Student: Which surface does the binder cover? The target is a DJ-1/PfpI domain-containing protein from Verrucomicrobiota: MKAKTALIILHEDFEEVEAICPIDILDRGGVAVTLASREATLEVKGRSNVVIKADVLLDAVKNKTFDALILPGGPGTPRMVGDSRILEMVKIHHQDGHYIGAICAAPSVLQAAGIMEGHKYTAHPCTRPVLPNPVPNVNTVVDGQLITSYGPGGAM

The starting design is a 77-residue minibinder: GKSKKEQELEEEKKRFQKAIDELERILEFIKKLKEKAKKSKGKKDKEDEEKFLDKMESNLEFALEILKKLLKDLENN

Here is the predicted structure of the unmutated complex.
């Protein structure tokens, strides 16, 4: 029986390892992982042309909460920054005290949702215009409910 | 004895902890590989190896920290 839940949101041009790694690891721990497609169909193509079939479309879960909301990065991250459904989900998970993970460029989504004020974080250098003060020289920052990670693979 | 719900919770915590222990061992190994890569003499090989190891470490550490938080929630209930 799985007591904890996680949602991972996939978007066109996502960094595949940043989704697959938490999928595999959280599943090993027994977390019930749901994959949601931000796109019009369940099939989401990553930046390296790997197609992953999500479990649900984002609209089907946009009003639900999970113990952890997880945002992979990649070149397609602006698609999430511009998606009010995702921004609202971030706000609600933050308000309700659920964990929020964002790696690579994806911390910019947390900034766009307005929940980064006062938090320590790290993120890919491409986010510097909107997230100018990362914790230096660390791969991952845990600050309360927020888990952020540098994710250098997303820039490649 | 323990109730069925309590037994299931203990098994869940054990599954979380086992996954955490395995990942921490992998991260220790990656740190050793990063130290070896910093000592490599070939400039191009050093840069490629460091990038790969940073990518592996960052992704694994990200997922591990989320797993640890979820385990902490189980332990605090």

Tutor: Its second helix lies across the target's C21 to L26 and strands bearing I70, Y99, I147 and S149. Its first helix meets the edge around target G29. All structures and binding changes here are computed predictions, not measurements.

Student: The first step is E12R, F16L and K51R. E12 grazes the target's N-terminus, F16 touches target K4, G29 and V31, and K51 has no steady partner. How would this change the interaction?

Tutor: It is predicted to strengthen it, making this the current lead. R12 hydrogen-bonds to target M1's backbone and rests on K2 and A3, while L16 keeps only G29. Arginine's reach may help, though no swap is isolated.

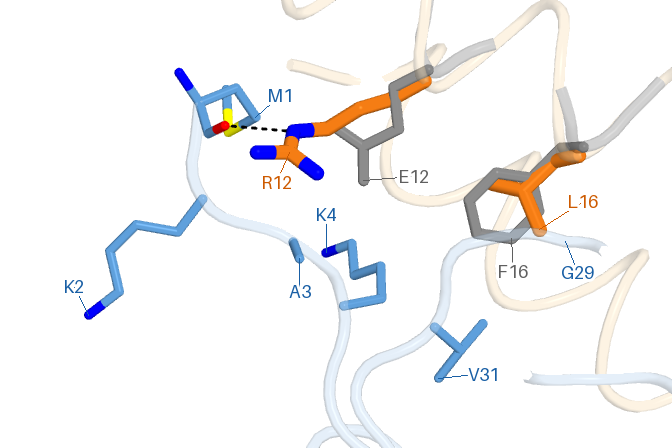
E12R and F16L near target M1 to K4, G29 and V31, with old side chains gray, new ones orange and target residues blue. These views use one predicted model apiece and draw its polar contacts as dashes; only those that persist from model to model count as bonds in the text.

Student: R51 has no steady contact either. What would you anticipate from R51N?

Tutor: Essentially no predicted change. N51 also stays clear of the target, so R51 remains.

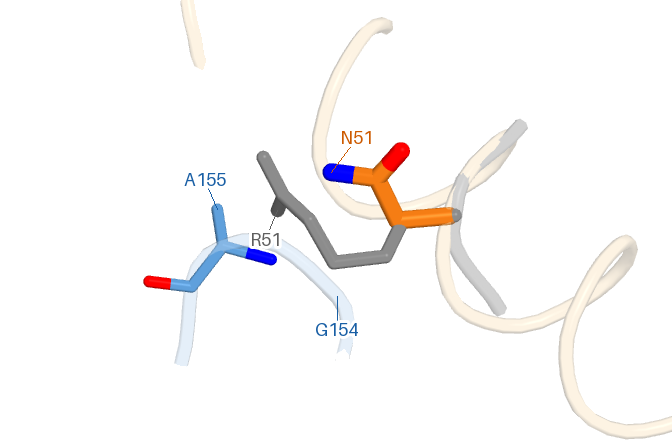
R51N with target G154 and A155.

Student: Take K5I, R15A and E57M. K5 brushes target M1, R15 hydrogen-bonds to the backbone of target D27 and R28, and E57 to target N139. Beneficial, detrimental or neutral?

Tutor: Detrimental, by prediction. I5 and A15 lose touch, and M57 only grazes N139. Neither alanine nor methionine can keep those hydrogen bonds, a plausible shared cause.

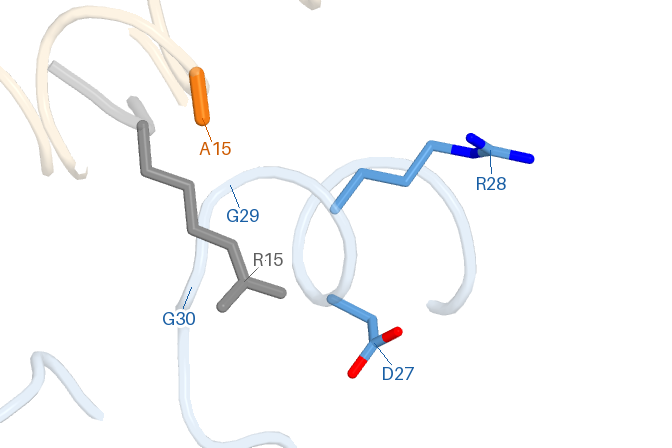
R15A with target D27 to G30.

Student: L67, in the second helix, rests on target I25 and L26. How would L67F affect binding?

Tutor: The model expects weakening. F67 adds target G29, but binder R12 trades its hold on the N-terminus for G29. The ring may shift how the helices sit.

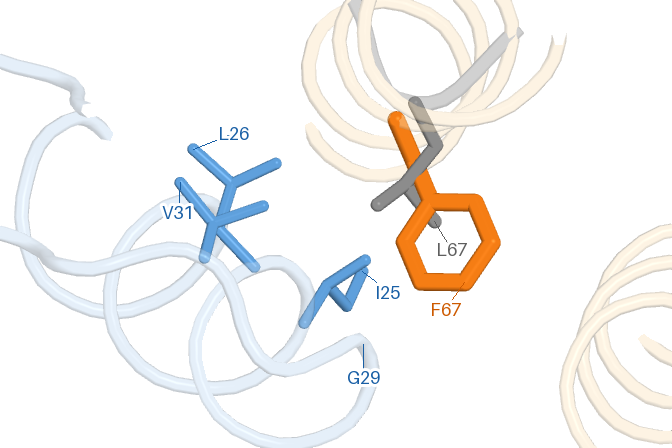
L67F with target I25, L26, G29 and V31.

Student: What do you expect from A19P, D54N and A63Y? A19 skims target R28 and G29, D54 skims target P152, and A63 touches target I25.

Tutor: A predicted decline. Y63 reaches target C21, P22 and V17's backbone, P19 meets G29, and N54 brushes N139. Proline may distort the first helix, or tyrosine may be too bulky.

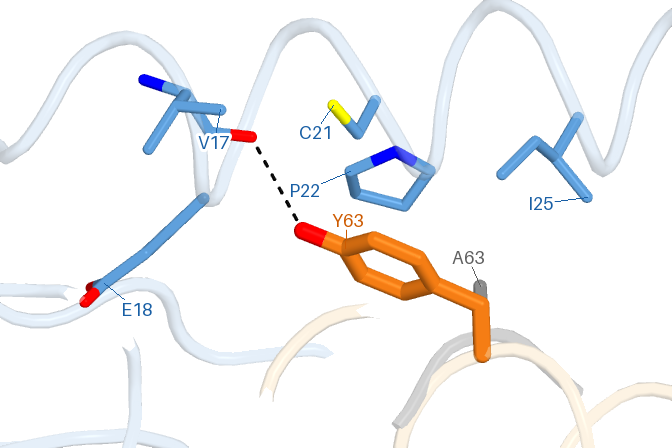
A63Y with target V17, E18, C21, P22 and I25.

Student: And A63V alone, at that same contact with target I25? Choose a label.

Tutor: Beneficial in the model, so it becomes the current lead. V63 sits against target C21, P22, I25 and L26. A small branched side chain probably fills hydrophobic space that alanine leaves open.

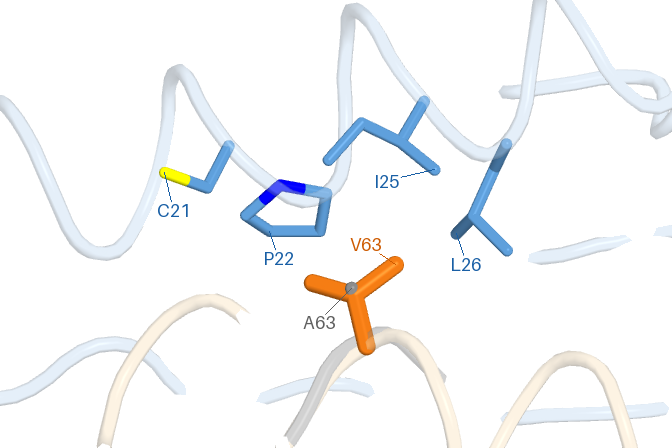
A63V with target C21, P22, I25 and L26.

Student: How would R12W, S58M and L67W alter things? R12 holds the target's N-terminus, S58 hydrogen-bonds to target S149 and G151, and L67 touches target L26.

Tutor: Predicted binding weakens greatly. M58 lies along target Y150 to P152 without serine's hydrogen bonds, W12 moves to G30, and W67 spreads to I25 and G29. Added bulk apparently cannot replace the polar links, though the causes are entangled.

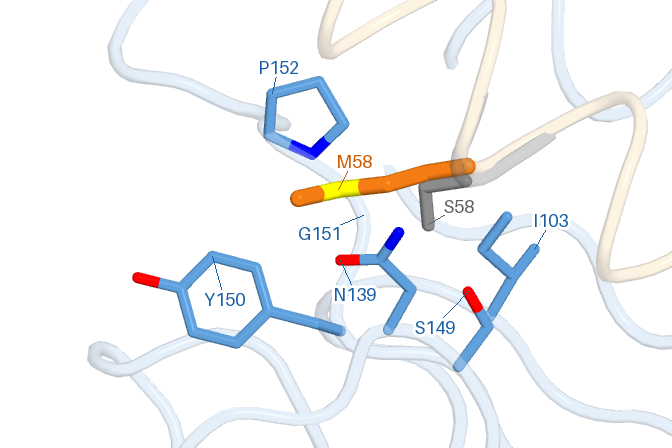
S58M with target I103, N139 and S149 to P152.

Student: Consider D54V, K55I and L60I. D54 has no steady partner, K55 touches target P152 and forms a salt bridge with E15, and L60 grazes target C21 and I25. Your forecast?

Tutor: About the same, so the current lead stays. V54 meets target Y150 and P152, I55 meets P152 and G153, and I60 remains marginal. The salt bridge may matter little, or new packing may offset its loss.

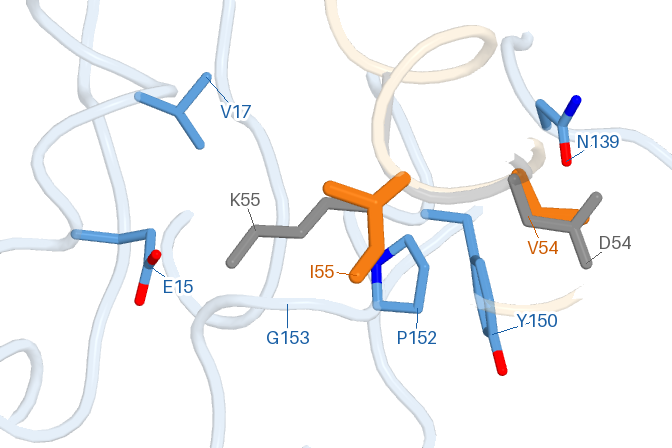
K55I and D54V with target E15, V17, N139, Y150, P152 and G153.

Student: Which label suits M56Y, F62L and K69L? M56 makes no steady contact, F62 nestles among target I70, G101 to I103, I147 and S149, and K69 hydrogen-bonds with target Y99 and G144.

Tutor: Detrimental, the model says. L62 loses target I70 and A102, L69 packs without hydrogen bonding, and Y56 gains V17. Leucine may underfill the ring's pocket, though K69L could contribute.

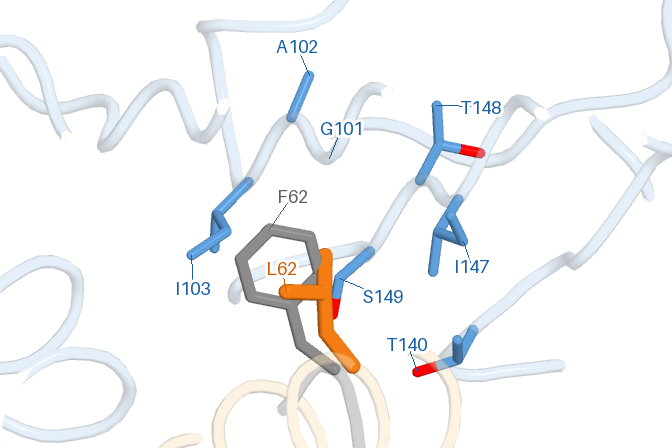
F62L with target G101 to I103, T140 and I147 to S149.

Student: How would E8F, F62H and I66V change binding? E8 has no steady partner, F62 occupies that pocket, and I66 touches target I70 and I147.

Tutor: A large weakening is predicted. H62 loses target I70 and hydrogen-bonds to S149, while binder S58 loses its bonds there. V66 keeps its partners, and F8 meets target M1. A polar ring probably suits this greasy pocket poorly, but it isn't tested alone.

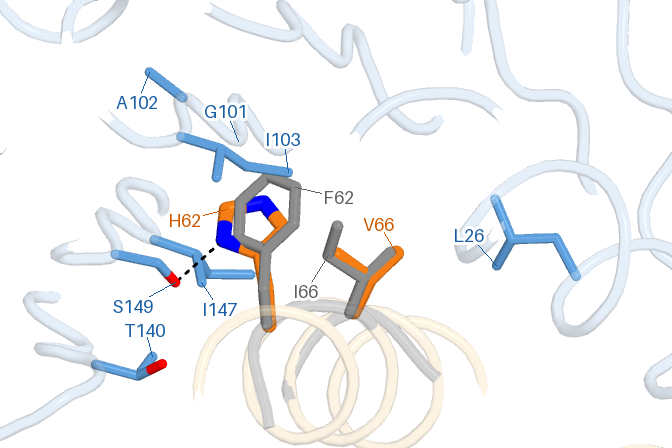
F62H and I66V with target L26, G101 to I103, T140, I147 and S149.

Student: What would you anticipate from A19V, K55M and E65Q? A19 grazes target I25 and G29, K55 pairs with target E15, and E65 rests on target V142 and I147.

Tutor: A predicted improvement, and this becomes the current lead. V19 settles against target R28 and G29, Q65 keeps its partners, and M55 gives up the salt bridge. Valine's fuller packing or removing a charge beside hydrophobic residues could explain it.

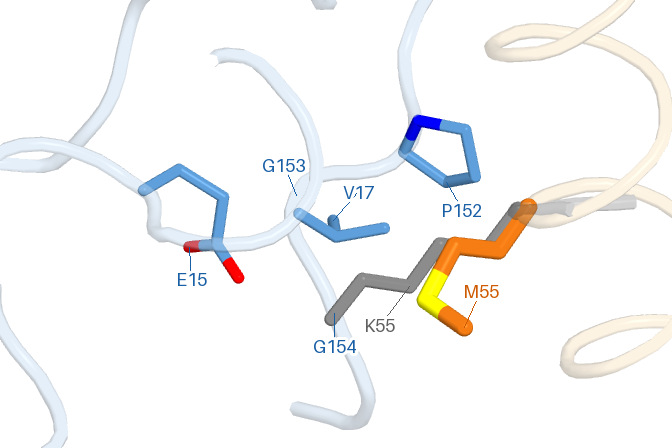
K55M with target E15, V17 and P152 to G154.

Student: E61 leans on target N139 and T140. How would you label E61D?

Tutor: Neutral in the prediction, so E61 stays. The shorter D61 hydrogen-bonds to T140, perhaps an even trade for the lost packing.

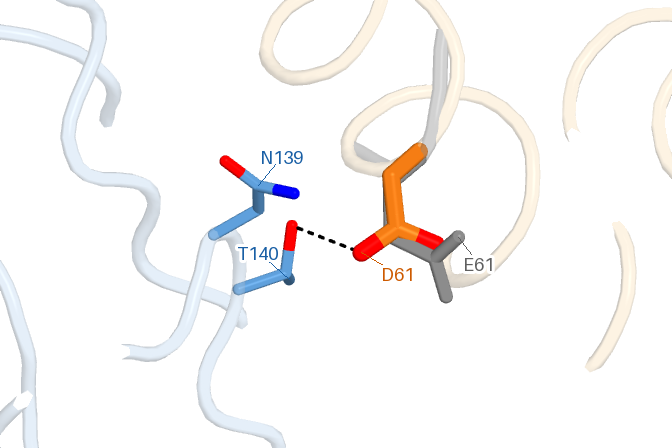
E61D with target N139 and T140.

Student: L70 touches target K4, V31, D67 and Y99. Would L70F change the interaction?

Tutor: Probably not, according to the model. F70 adds target A68, but binder I66 loses I147 and K69 loses a hydrogen bond to Y99. These may cancel, and L70 stays.

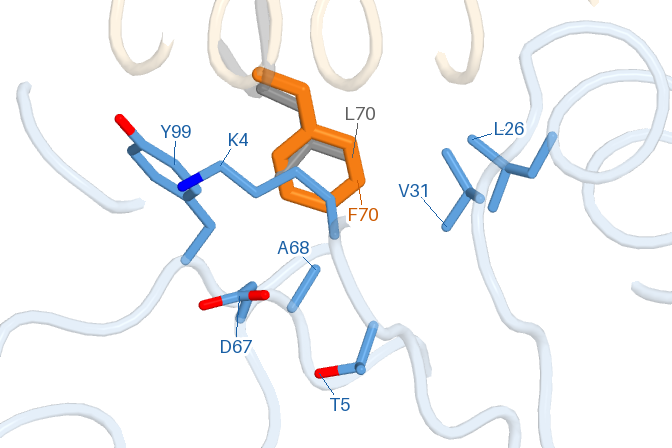
L70F with target K4, T5, L26, V31, D67, A68 and Y99.

Student: What outcome do you expect for L16H, N59M and L60V? L16 touches target G29, N59 touches target V17 and C21, and L60 brushes target I25.

Tutor: A steep predicted decline. H16 hydrogen-bonds to G29's backbone, V60 loses contact, and M59 extends to target E18, P22, I103 and P152. Binder D73 also loses its salt bridge to target K4. Methionine may wedge the helix out of position, though that is uncertain.

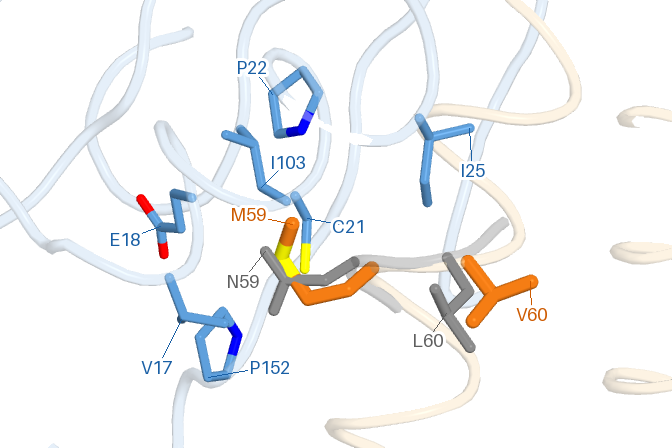
N59M and L60V with target V17, E18, C21, P22, I25, I103 and P152.

Student: Choose a label for K2M, K18R and K38R, in the binder's opening loop and first helix. None of these lysines steadily touches the target.

Tutor: Neutral, as modelled. The replacements make no steady contact either, and the lysines stay.

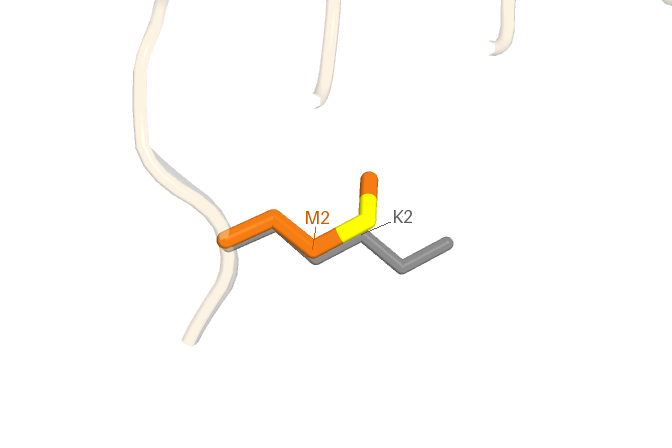
K2M, with no target residue close enough to draw.

Student: D54 just brushes target P152. How would D54S affect binding?

Tutor: No real change is predicted, so D54 remains. Serine loses that faint contact, which presumably contributes little.

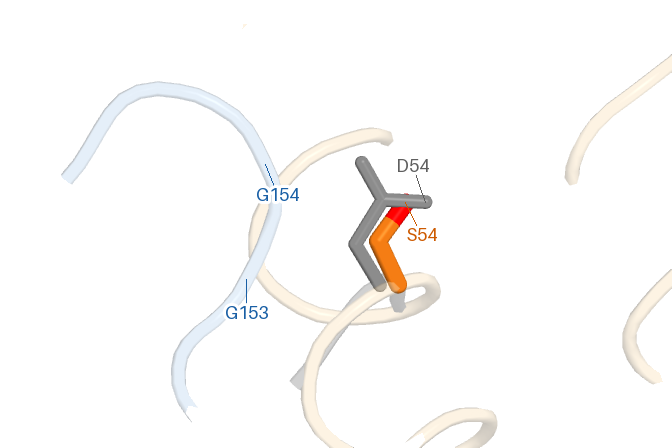
D54S with target G153 and G154.

Student: And your expectation for M55T, N59F and L74W? M55 grazes target P152, N59 sits on target V17 and C21, and L74 on target K4.

Tutor: A decline in predicted binding. T55 hydrogen-bonds to target G153's backbone and W74 keeps K4. F59 loses C21 and reaches E18, I103, G151 and P152. As with methionine, bulk at 59 may be the trouble, though neither swap comes alone.

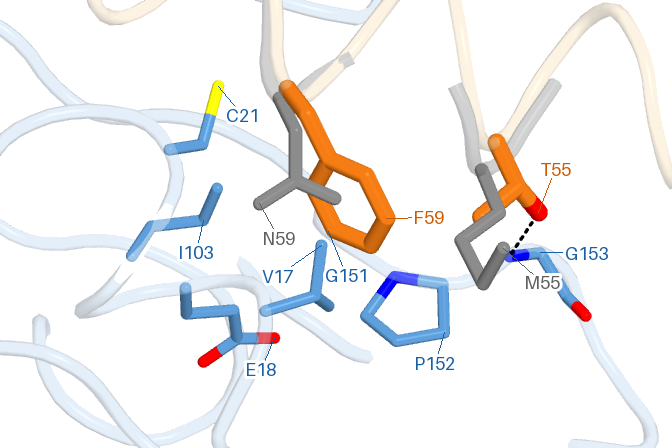
N59F and M55T with target V17, E18, C21, I103 and G151 to G153.

Student: Which design comes out best overall?

Tutor: The one carrying E12R, F16L, A19V, K51R, K55M, A63V and E65Q, with a confidently modelled interface and far better predicted binding than the start: GKSKKEQELEERKKRLQKVIDELERILEFIKKLKEKAKKSKGKKDKEDEERFLDMMESNLEFVLQILKKLLKDLENN

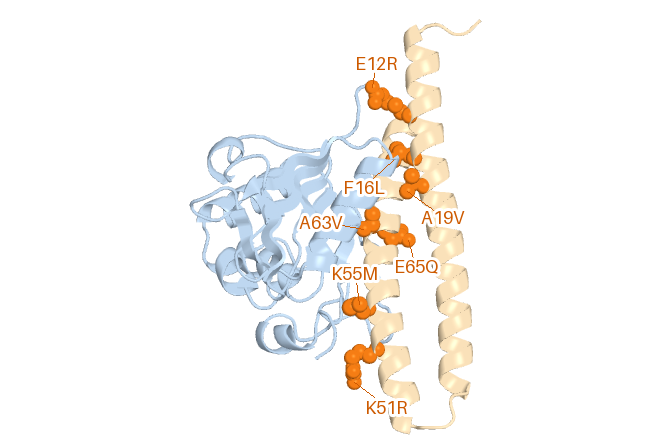
The final complex, with the target pale blue, the binder pale orange and side chains that differ from the start as orange spheres.

Student: So what does this target want from a binder?

Tutor: The predictions favor a hydrophobic face on the second helix: F62 in the pocket by target I70 and I103, I66 beside it, V63 against target C21 to L26, and leucine at 67. Valine at 63 is the only gain shown by a single swap.

Around that face they favor compact, polar S58 and N59, with K69 and D73 bonding to target Y99. On the first helix, R12 and R15 reach the target's backbone and V19 packs beside them. Binder positions 51, 54, 61 and 70 tolerate the swaps tried, and the salt bridge from 55 looks dispensable.

The predictions argue against rings at 67 and, on evidence from combined swaps, against bulk at 58 or 59, a smaller or polar residue at 62, proline within a helix, and stripping away the arginines' hydrogen bonds.